The target is a putative pentatricopeptide protein from Rosa: MLAAGVAPKSYTYTVLIKGLTADPNFSGDAKKCLLEMMDKGMRPNAATYTAVIESFAKQEDEASEKECKELVEVMMGKGFVPNAKAMMEVLKGRPTPVIRRVMNIVLSKLKG

The starting binder is a nanobody, numbered sequentially along its chain: EVQLVESGGGLVQAGGSLRLSCVASGISLSDKVLAWYRQPPGNERDWVATIVEDLEFYADSVKGRFTVSRDNAKNTLYLQMNSLEPEDTATYYCWDVINKIWGQGTLVTVSS

Predicted starting complex, target first:
């Protein structure tokens, strides 16, 4: 009786995305990896998608904000709705202006 | 069974104030993310305000004039609307983001 596989694809994507979001020059690459993760049928955890959204929000320009709003729309179009309570837990301890920028992007795009 | 019931709407002159209430039943507000939305005549519903945990979030169009709050003991979400303008005329809804449940709405009409 053999054990199941031990290198799940979602773990690999999560590690990669976390590394990319450490540098704002790679926010676009992090976004692409997140979307690819979803396209392959994986479901990112709140820490993973929050890290990508936060990476754009920290740049504090209109282009980054617009790209991040588009990201949230695409996620919802793929059937993935960000969990606001889980995101607030991930953002615990961040400066309030960062929390507000991230959450305003997400909340403005949550539609019924 | 979960229900959201809005109240407090009415006719008010520009510059006036109203307080809207959304009473929830079948759920506890402390466990949920409820939001205020509004639908101006002939337009789509727009996000107005949300409380997540202990932090308030507002759309730019209402920031500084509206205050969202909650009373967990009464299981009620509030929207205090001050300095009302004719552009605030809309049906106001509370919405449970997670369970995707809307209330029936309460009409606010602001006359000049």
């Amino acid at each position: 009786m053999l054990a199941a596989g031990v290198a799940p694809k979602s773990y690999t994507y999560t590690v990669l995305i976390k590394g990319l979001t450490a540098d704002p020059n790679f926010s676009g690459d992090a976004k692409k990896c997140l979307l690819e993760m979803m396209d392959k049928g994986m479901r990112p955890n709140a820490a993973t998608y929050t890290a990508v959204i936060e990476s754009f929000a920290k740049q504090e320009d209109e282009a980054s904000e617009k790209e991040c709003k588009e990201l949230v729309e695409v996620m919802m179009g793929k059937g993935f709705v960000p969990n606001a309570k889980a995101m607030m837990e991930v953002l615990k301890g961040r400066p309030t202006p960062v929390i507000r920028r991230v959450m305003n992007i997400v909340l403005s795009k949550l539609k019924g | 069974e979960v229900q959201l019931v809005e109240s407090g709407g009415g006719l008010v002159q520009a510059g006036g104030s109203l307080r809207l209430s959304c009473v929830a039943s079948g759920i506890s507000l402390s466990d949920k993310v409820l939001a205020w939305y509004r639908q101006p005549p002939g337009n789509e519903r727009d996000w107005v305000a949300t409380i997540v945990e202990d932090l308030e979030f507002y759309a730019d169009s209402v920031k500084g004039r509206f205050t969202v709050s909650r009373d967990n003991a009464k299981n009620t979400l509030y929207l205090q609307m001050n300095s009302l303008e004719p552009e605030d005329t809309a049906t106001y809804y509370c919405w449970d983001v997670i369970n995707k449940i809307w209330g029936q709405g309460t009409l606010v009409t602001v006359s000049s």

All structures and outcomes described here are computed predictions, and none has been checked by experiment.

## Step 1: Positions 33 and 52

Changing valine 33 to isoleucine and valine 52 to tyrosine leaves computed binding about the same. In CDR1, Ile33 keeps valine's contact with target Lys85 and adds Ala84. In CDR2, Tyr52 stays against target Met88 but leaves Lys85. Gains and losses elsewhere, including a lost backbone hydrogen bond from binder Asp31 to Lys85, may cancel out. The starting design remains the incumbent, the best so far.

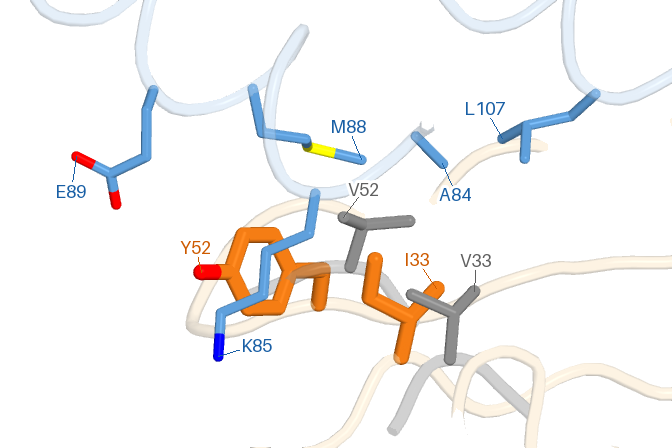
Valine 33 to isoleucine and valine 52 to tyrosine, with old side chains gray, new ones orange, and target residues including Ala84, Lys85 and Met88 blue. Dashes in these pictures mark polar contacts in a single prediction; the description keeps to bonds found in a majority of the models.

## Step 2: Position 98

The predicted effect of isoleucine 98 to asparagine is positive. The CDR3 isoleucine has no stable partner, while asparagine just grazes target Lys85, where a polar amide may be a better neighbour for the charge. Other contacts shift too, with binder Tyr37 meeting target Lys111 and binder Phe57 reaching target Ile99, so the benefit could be indirect. Asn98 is carried forward.

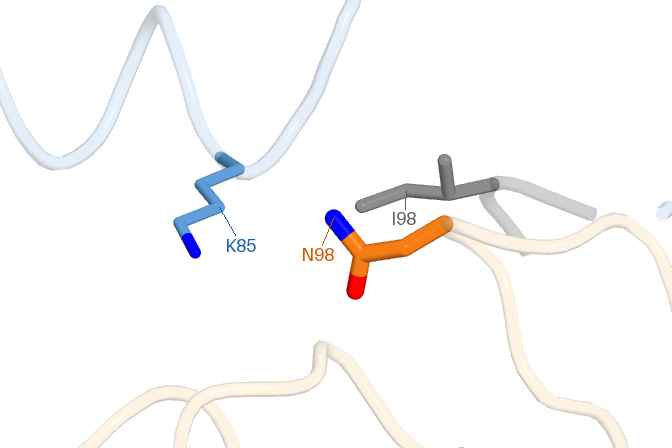
Isoleucine 98 to asparagine near target Lys85, with the old binder laid onto the new pose.

## Step 3: Positions 33 and 57

With valine 33 to alanine and phenylalanine 57 to leucine, computed binding goes down sharply. In the incumbent, Val33 rests on target Lys85, and Phe57 of CDR2 covers a largely hydrophobic helical patch formed by target Met88, Ile99, Arg100, Met103 and Leu107. Both edits remove nonpolar bulk, a plausible cost, but the variant cannot be placed reliably and its contacts are unknown. Neither edit is kept.

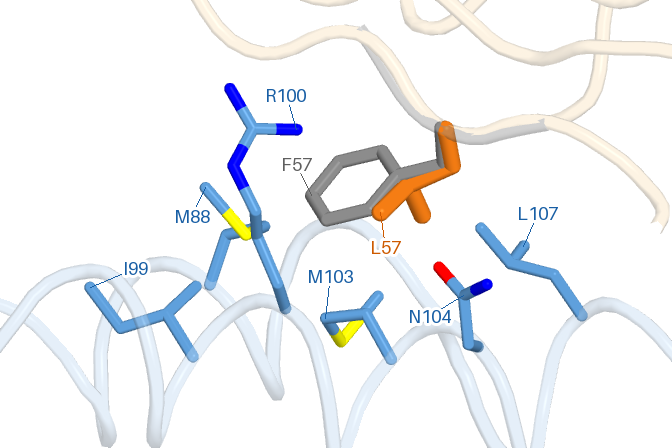
Phenylalanine 57 to leucine, overlaid on the earlier pose beside target Met88, Met103 and Leu107.

## Step 4: Positions 31 and 57

Aspartate 31 to arginine, together with phenylalanine 57 to tryptophan, is predicted to impair binding severely. No trustworthy pose emerges. Arginine may put a positive charge near target Lys85, to which the Asp31 backbone is bonded in the incumbent, and tryptophan may be too bulky for the hydrophobic patch. Either could be responsible, and the incumbent stays.

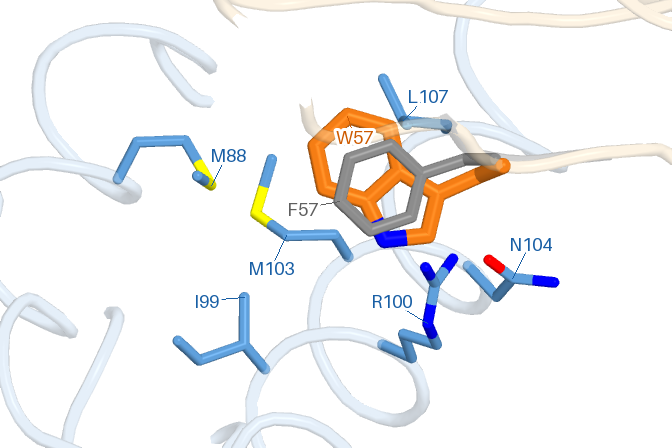
Phenylalanine 57 to tryptophan, overlaid on the earlier pose beside target Met88, Arg100 and Met103.

## Step 5: Positions 33 and 57

A variant with valine 33 to aspartate and phenylalanine 57 to tyrosine is expected to be a much weaker binder. Its position on the target is uncertain, so only the old contacts offer clues. Both edits add polar groups where nonpolar side chains lie against the target, and shielding a carboxylate or hydroxyl from water is costly without a good partner. Both are discarded.

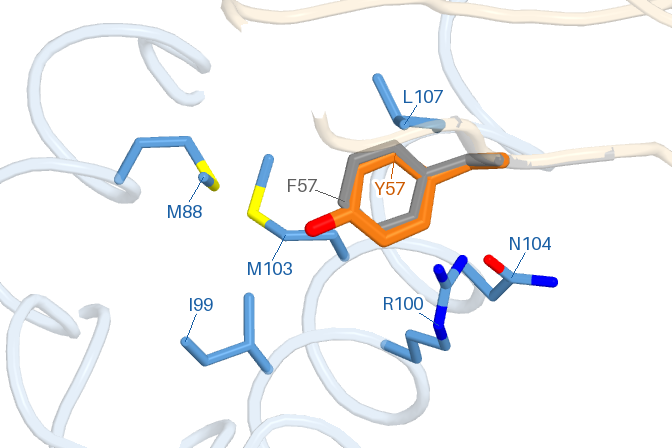
Phenylalanine 57 to tyrosine, overlaid on the earlier pose beside target Met88, Ile99 and Leu107.

## Step 6: Position 56

Glutamate 56 to tyrosine has a neutral predicted effect. Both residues hydrogen-bond to target Arg100 through their backbone, which probably explains why so different a side chain matters so little. The incumbent keeps Glu56.

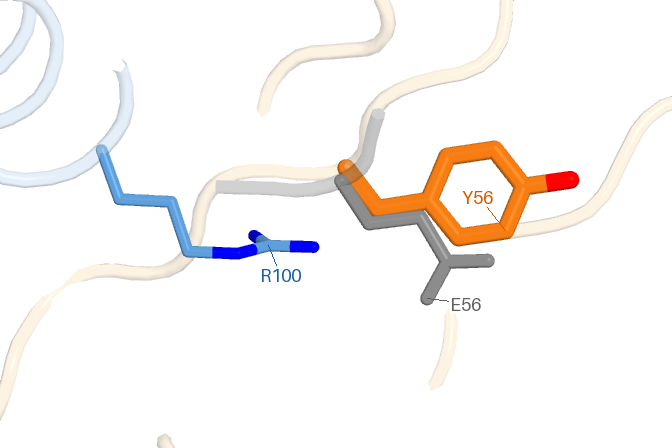
Glutamate 56 to tyrosine beside target Arg100.

## Step 7: Position 52

Computed binding holds roughly steady on changing valine 52 to phenylalanine. The ring lies against target Met88, as valine does, while the backbone bond from binder Asp31 to target Lys85 disappears. There seems to be room for an aromatic ring here, but no net reward for bulk alone. The edit is not adopted.

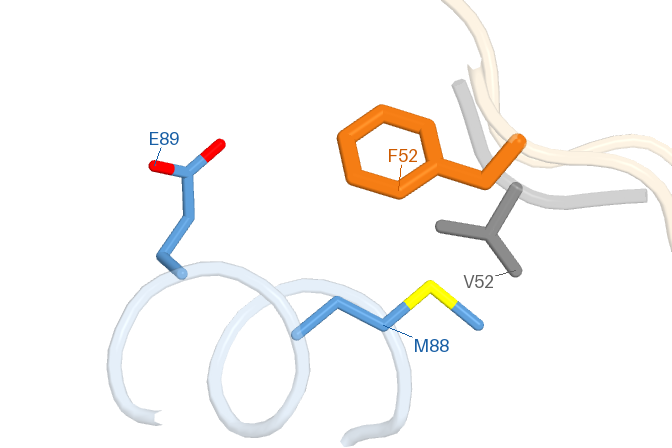
Valine 52 to phenylalanine beside target Met88 and Glu89.

## Step 8: Positions 57 and 58

For phenylalanine 57 to tryptophan with tyrosine 58 to valine, the predicted effect is strongly negative. The incumbent's Tyr58 makes a backbone hydrogen bond to target Asn104, next to the patch under Phe57, but the variant gives no dependable pose for comparison. Both designs containing Trp57 fare badly, which casts suspicion on the larger ring without isolating it. The incumbent is unchanged.

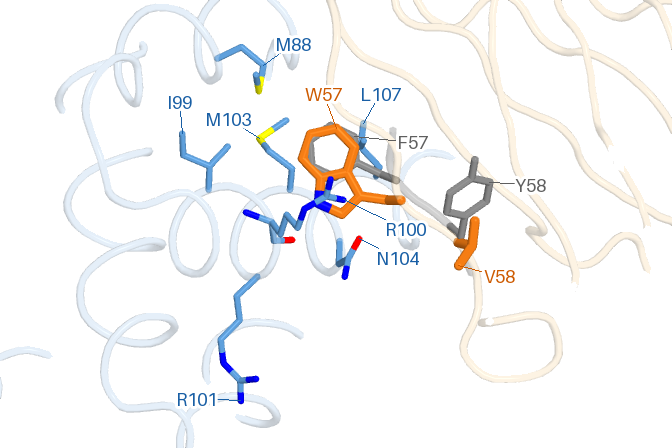
Phenylalanine 57 to tryptophan and tyrosine 58 to valine, with target Met88, Arg100, Met103, Asn104 and Leu107.

## Step 9: Positions 31 and 52

Aspartate 31 to asparagine and valine 52 to tyrosine are together predicted to improve binding. Asn31 only brushes target Lys85, giving up the backbone bond. Tyr52 keeps the contact with target Met88 and adds a hydrogen bond to Glu89, while binder Glu53 gains a salt bridge with target Lys92.

The tyrosine hydroxyl is an attractive explanation, since phenylalanine lacks it. However, Tyr52 makes no such bond in step 1, so its surroundings probably matter. Both edits enter the incumbent.

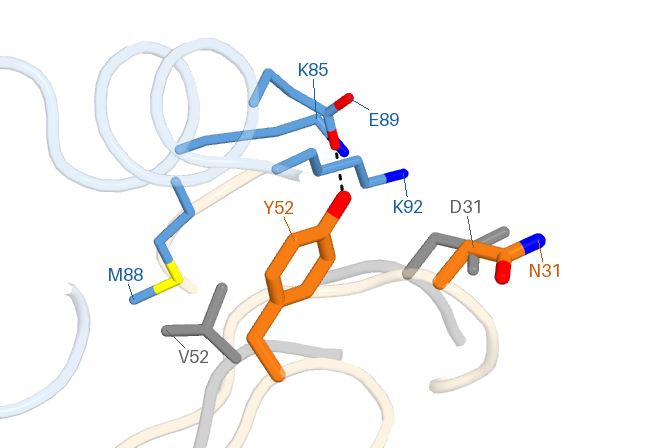
Aspartate 31 to asparagine and valine 52 to tyrosine, with target Lys85, Met88, Glu89 and Lys92.

## Step 10: Positions 52 and 57

After tyrosine 52 to leucine and phenylalanine 57 to glycine, computed binding goes down steeply. Leucine cannot reproduce the hydrogen bond to target Glu89, and glycine has no side chain to cover the hydrophobic patch. These are likely causes, though the modelled complex is too uncertain to show them. The incumbent stands.

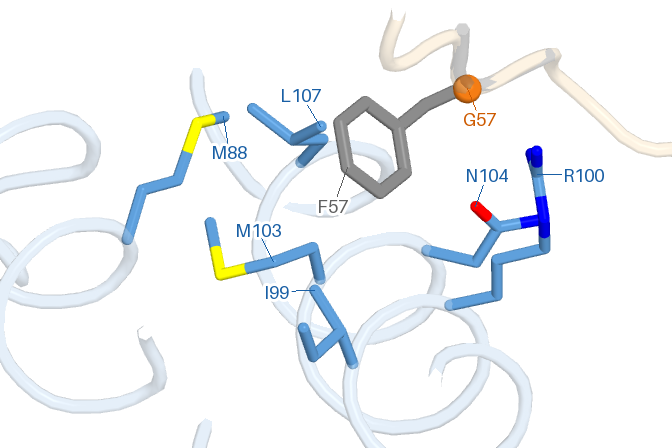
Phenylalanine 57 to glycine, overlaid on the earlier pose beside target Met88, Met103 and Leu107.

## Step 11: Positions 33, 52, 55 and 57

Combining valine 33 to isoleucine, tyrosine 52 to phenylalanine, leucine 55 to phenylalanine and phenylalanine 57 to isoleucine is expected to give a far weaker binder. The nanobody sits differently on the target. Its residue 55 moves from target Ile99 to Arg100, Met103, Asn104 and Leu107, taking over much of Phe57's site, while Ile57 lies against target Ala84 and Met88.

Binder residue 33 trades target Lys85 for Lys92, and Phe52 lacks the bond to Glu89. With so much rearranged, no single edit can be blamed, and none is kept.

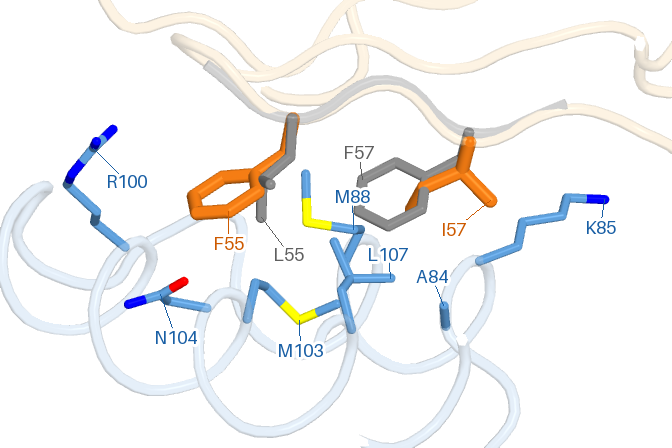
Phenylalanine 57 to isoleucine and leucine 55 to phenylalanine near target Ala84, Met88, Met103 and Leu107, with the old binder laid onto the new pose.

## Step 12: Position 32

Lysine 32 to serine makes computed binding go up. Neither residue has a lasting contact with the target, so the contacts do not explain the gain. Ser32 joins the incumbent.

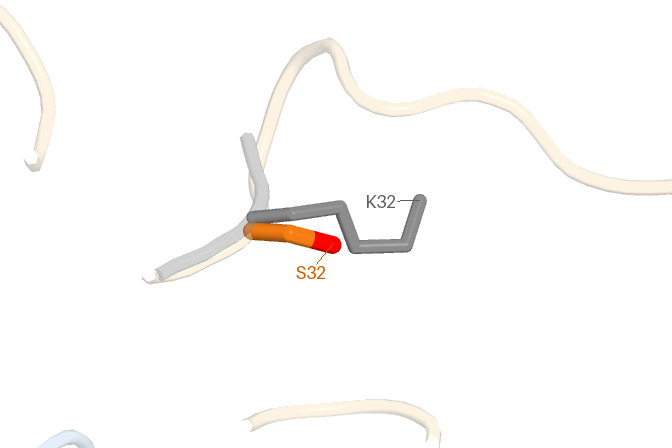
Lysine 32 to serine, with no target residue close enough to be drawn.

## Step 13: Positions 33 and 55

Valine 33 to leucine plus leucine 55 to isoleucine has a positive predicted effect. Residue 33 stays on target Lys85 and exchanges Met88 for Ala84, while residue 55 shifts from target Ile99 to Arg100. In the framework, Asp46 gains a salt bridge with target Lys111, and Trp47 meets target Asn104. These conservative edits may help the whole binding face settle, and they are carried forward as a pair.

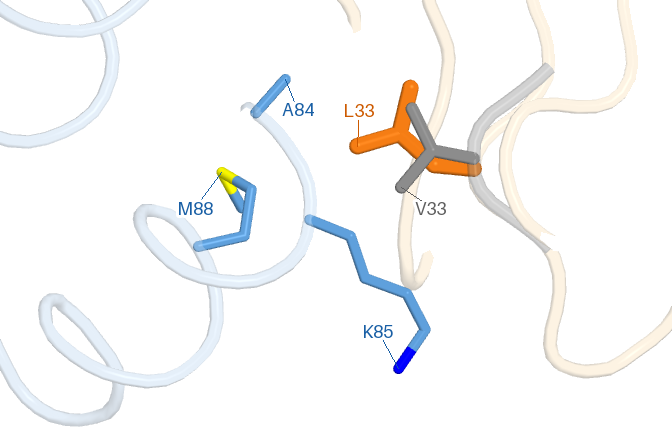
Valine 33 to leucine beside target Ala84, Lys85 and Met88.

## Step 14: Positions 30, 57, 97 and 100

With serine 30 to arginine, phenylalanine 57 to isoleucine, valine 97 to serine and lysine 100 to arginine, the nanobody is expected to be a stronger binder. Ile57 covers nearly the same target patch as phenylalanine, losing Ile99 and adding Asn104. Arg30 remains without a stable partner, Ser97 skims target Lys85 as valine does, and the binder's Arg100 now just reaches target Asn83.

Nearby, binder Asn31 forms a backbone bond to target Lys85, and binder Ile55 leaves target Arg100 for Met88. The credit cannot be divided, but position 57 evidently need not be aromatic. All four edits pass into the incumbent.

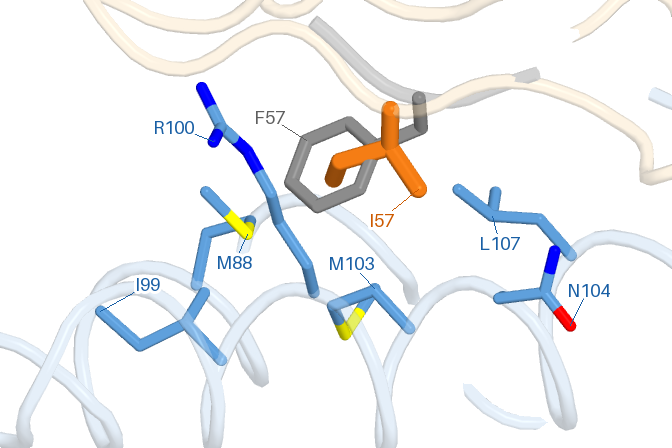
Phenylalanine 57 to isoleucine among target Met88, Ile99, Arg100, Met103, Asn104 and Leu107.

## Step 15: Position 33

Leucine 33 to glutamate is predicted to impair binding greatly. Glutamate still touches target Ala84 and Lys85 and even hydrogen-bonds to the Lys85 backbone. Meanwhile, binder Asn31 loses its bond to Lys85, and binder Ile55 loses target Met88. Partly burying a charge probably costs more than the new bond repays, even beside a lysine. Leu33 stays.

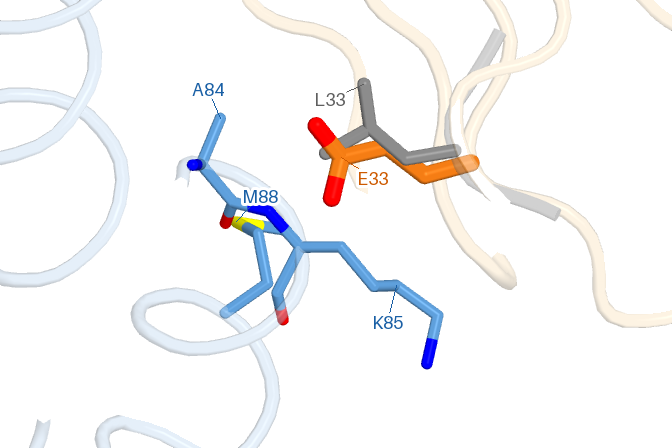
Leucine 33 to glutamate beside target Ala84, Lys85 and Met88.

## Step 16: Position 56

Changing glutamate 56 to leucine makes little difference to computed binding. The hydrogen bond to target Arg100 survives, as it needs only the binder's main chain. The edit is set aside.

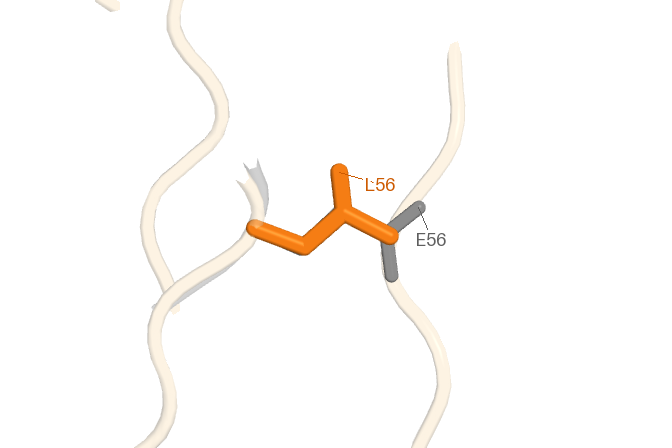
Glutamate 56 to leucine, with no target residue near enough to be drawn.

## Step 17: Position 56

Glutamate 56 to tyrosine, now made on the current incumbent, again has essentially no predicted effect. The backbone bond to target Arg100 persists with acidic, aliphatic and aromatic side chains alike. Glu56 is retained.

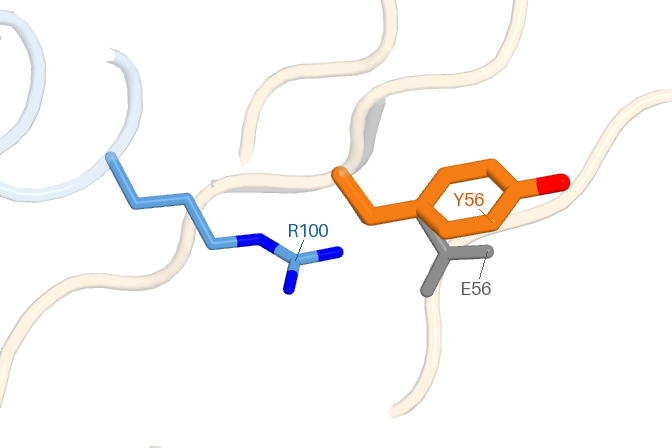
Glutamate 56 to tyrosine next to target Arg100.

## The resulting design

The best design overall is the incumbent from step 14, which has a confidently modelled interface and is expected to be a much stronger binder than the start. Its new residues are Arg30, Asn31, Ser32, Leu33, Tyr52, Ile55, Ile57, Ser97, Asn98 and Arg100.

Its sequence is: EVQLVESGGGLVQAGGSLRLSCVASGISLRNSLLAWYRQPPGNERDWVATIYEDIEIYADSVKGRFTVSRDNAKNTLYLQMNSLEPEDTATYYCWDSNNRIWGQGTLVTVSS

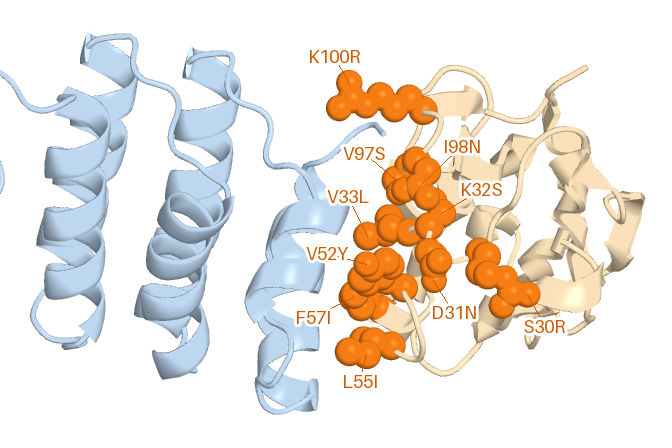
The whole final complex, with the target pale blue, the binder pale orange and side chains that differ from the start as orange spheres.

## What this target wants

The predictions favor a hydrophobic CDR2 surface against the target's helices, with binder Ile55 on Met88 and Ile99, and binder Ile57 across Met88, Met103 and Leu107. Phenylalanine also fits at 57. Beside this core, they favor tyrosine at 52, which can touch target Met88 while bonding to Glu89, and a medium-sized aliphatic residue such as leucine at 33, against target Ala84 and Lys85.

Polar residues suit the rim, where binder Asn31 and Asn98 hydrogen-bond to target Lys85 and binder Glu53 pairs with target Lys92. Binder positions 56 and 58 bond through their backbones, and 56 tolerates varied side chains. The unedited framework carries much of the rest: Trp47 and Thr50 lie on target Leu107, Tyr37 and Trp102 meet the target's C-terminus, and Glu44 and Asp46 form salt bridges with target Lys111.

The clearest thing to avoid is an acidic residue at binder position 33. The predictions also disfavor designs with glycine, leucine, tyrosine or tryptophan at 57, although each comes with another edit. Even Ile57 appears in both a large predicted loss and a gain, so it seems to be favored only when its neighbours keep it seated on the hydrophobic patch.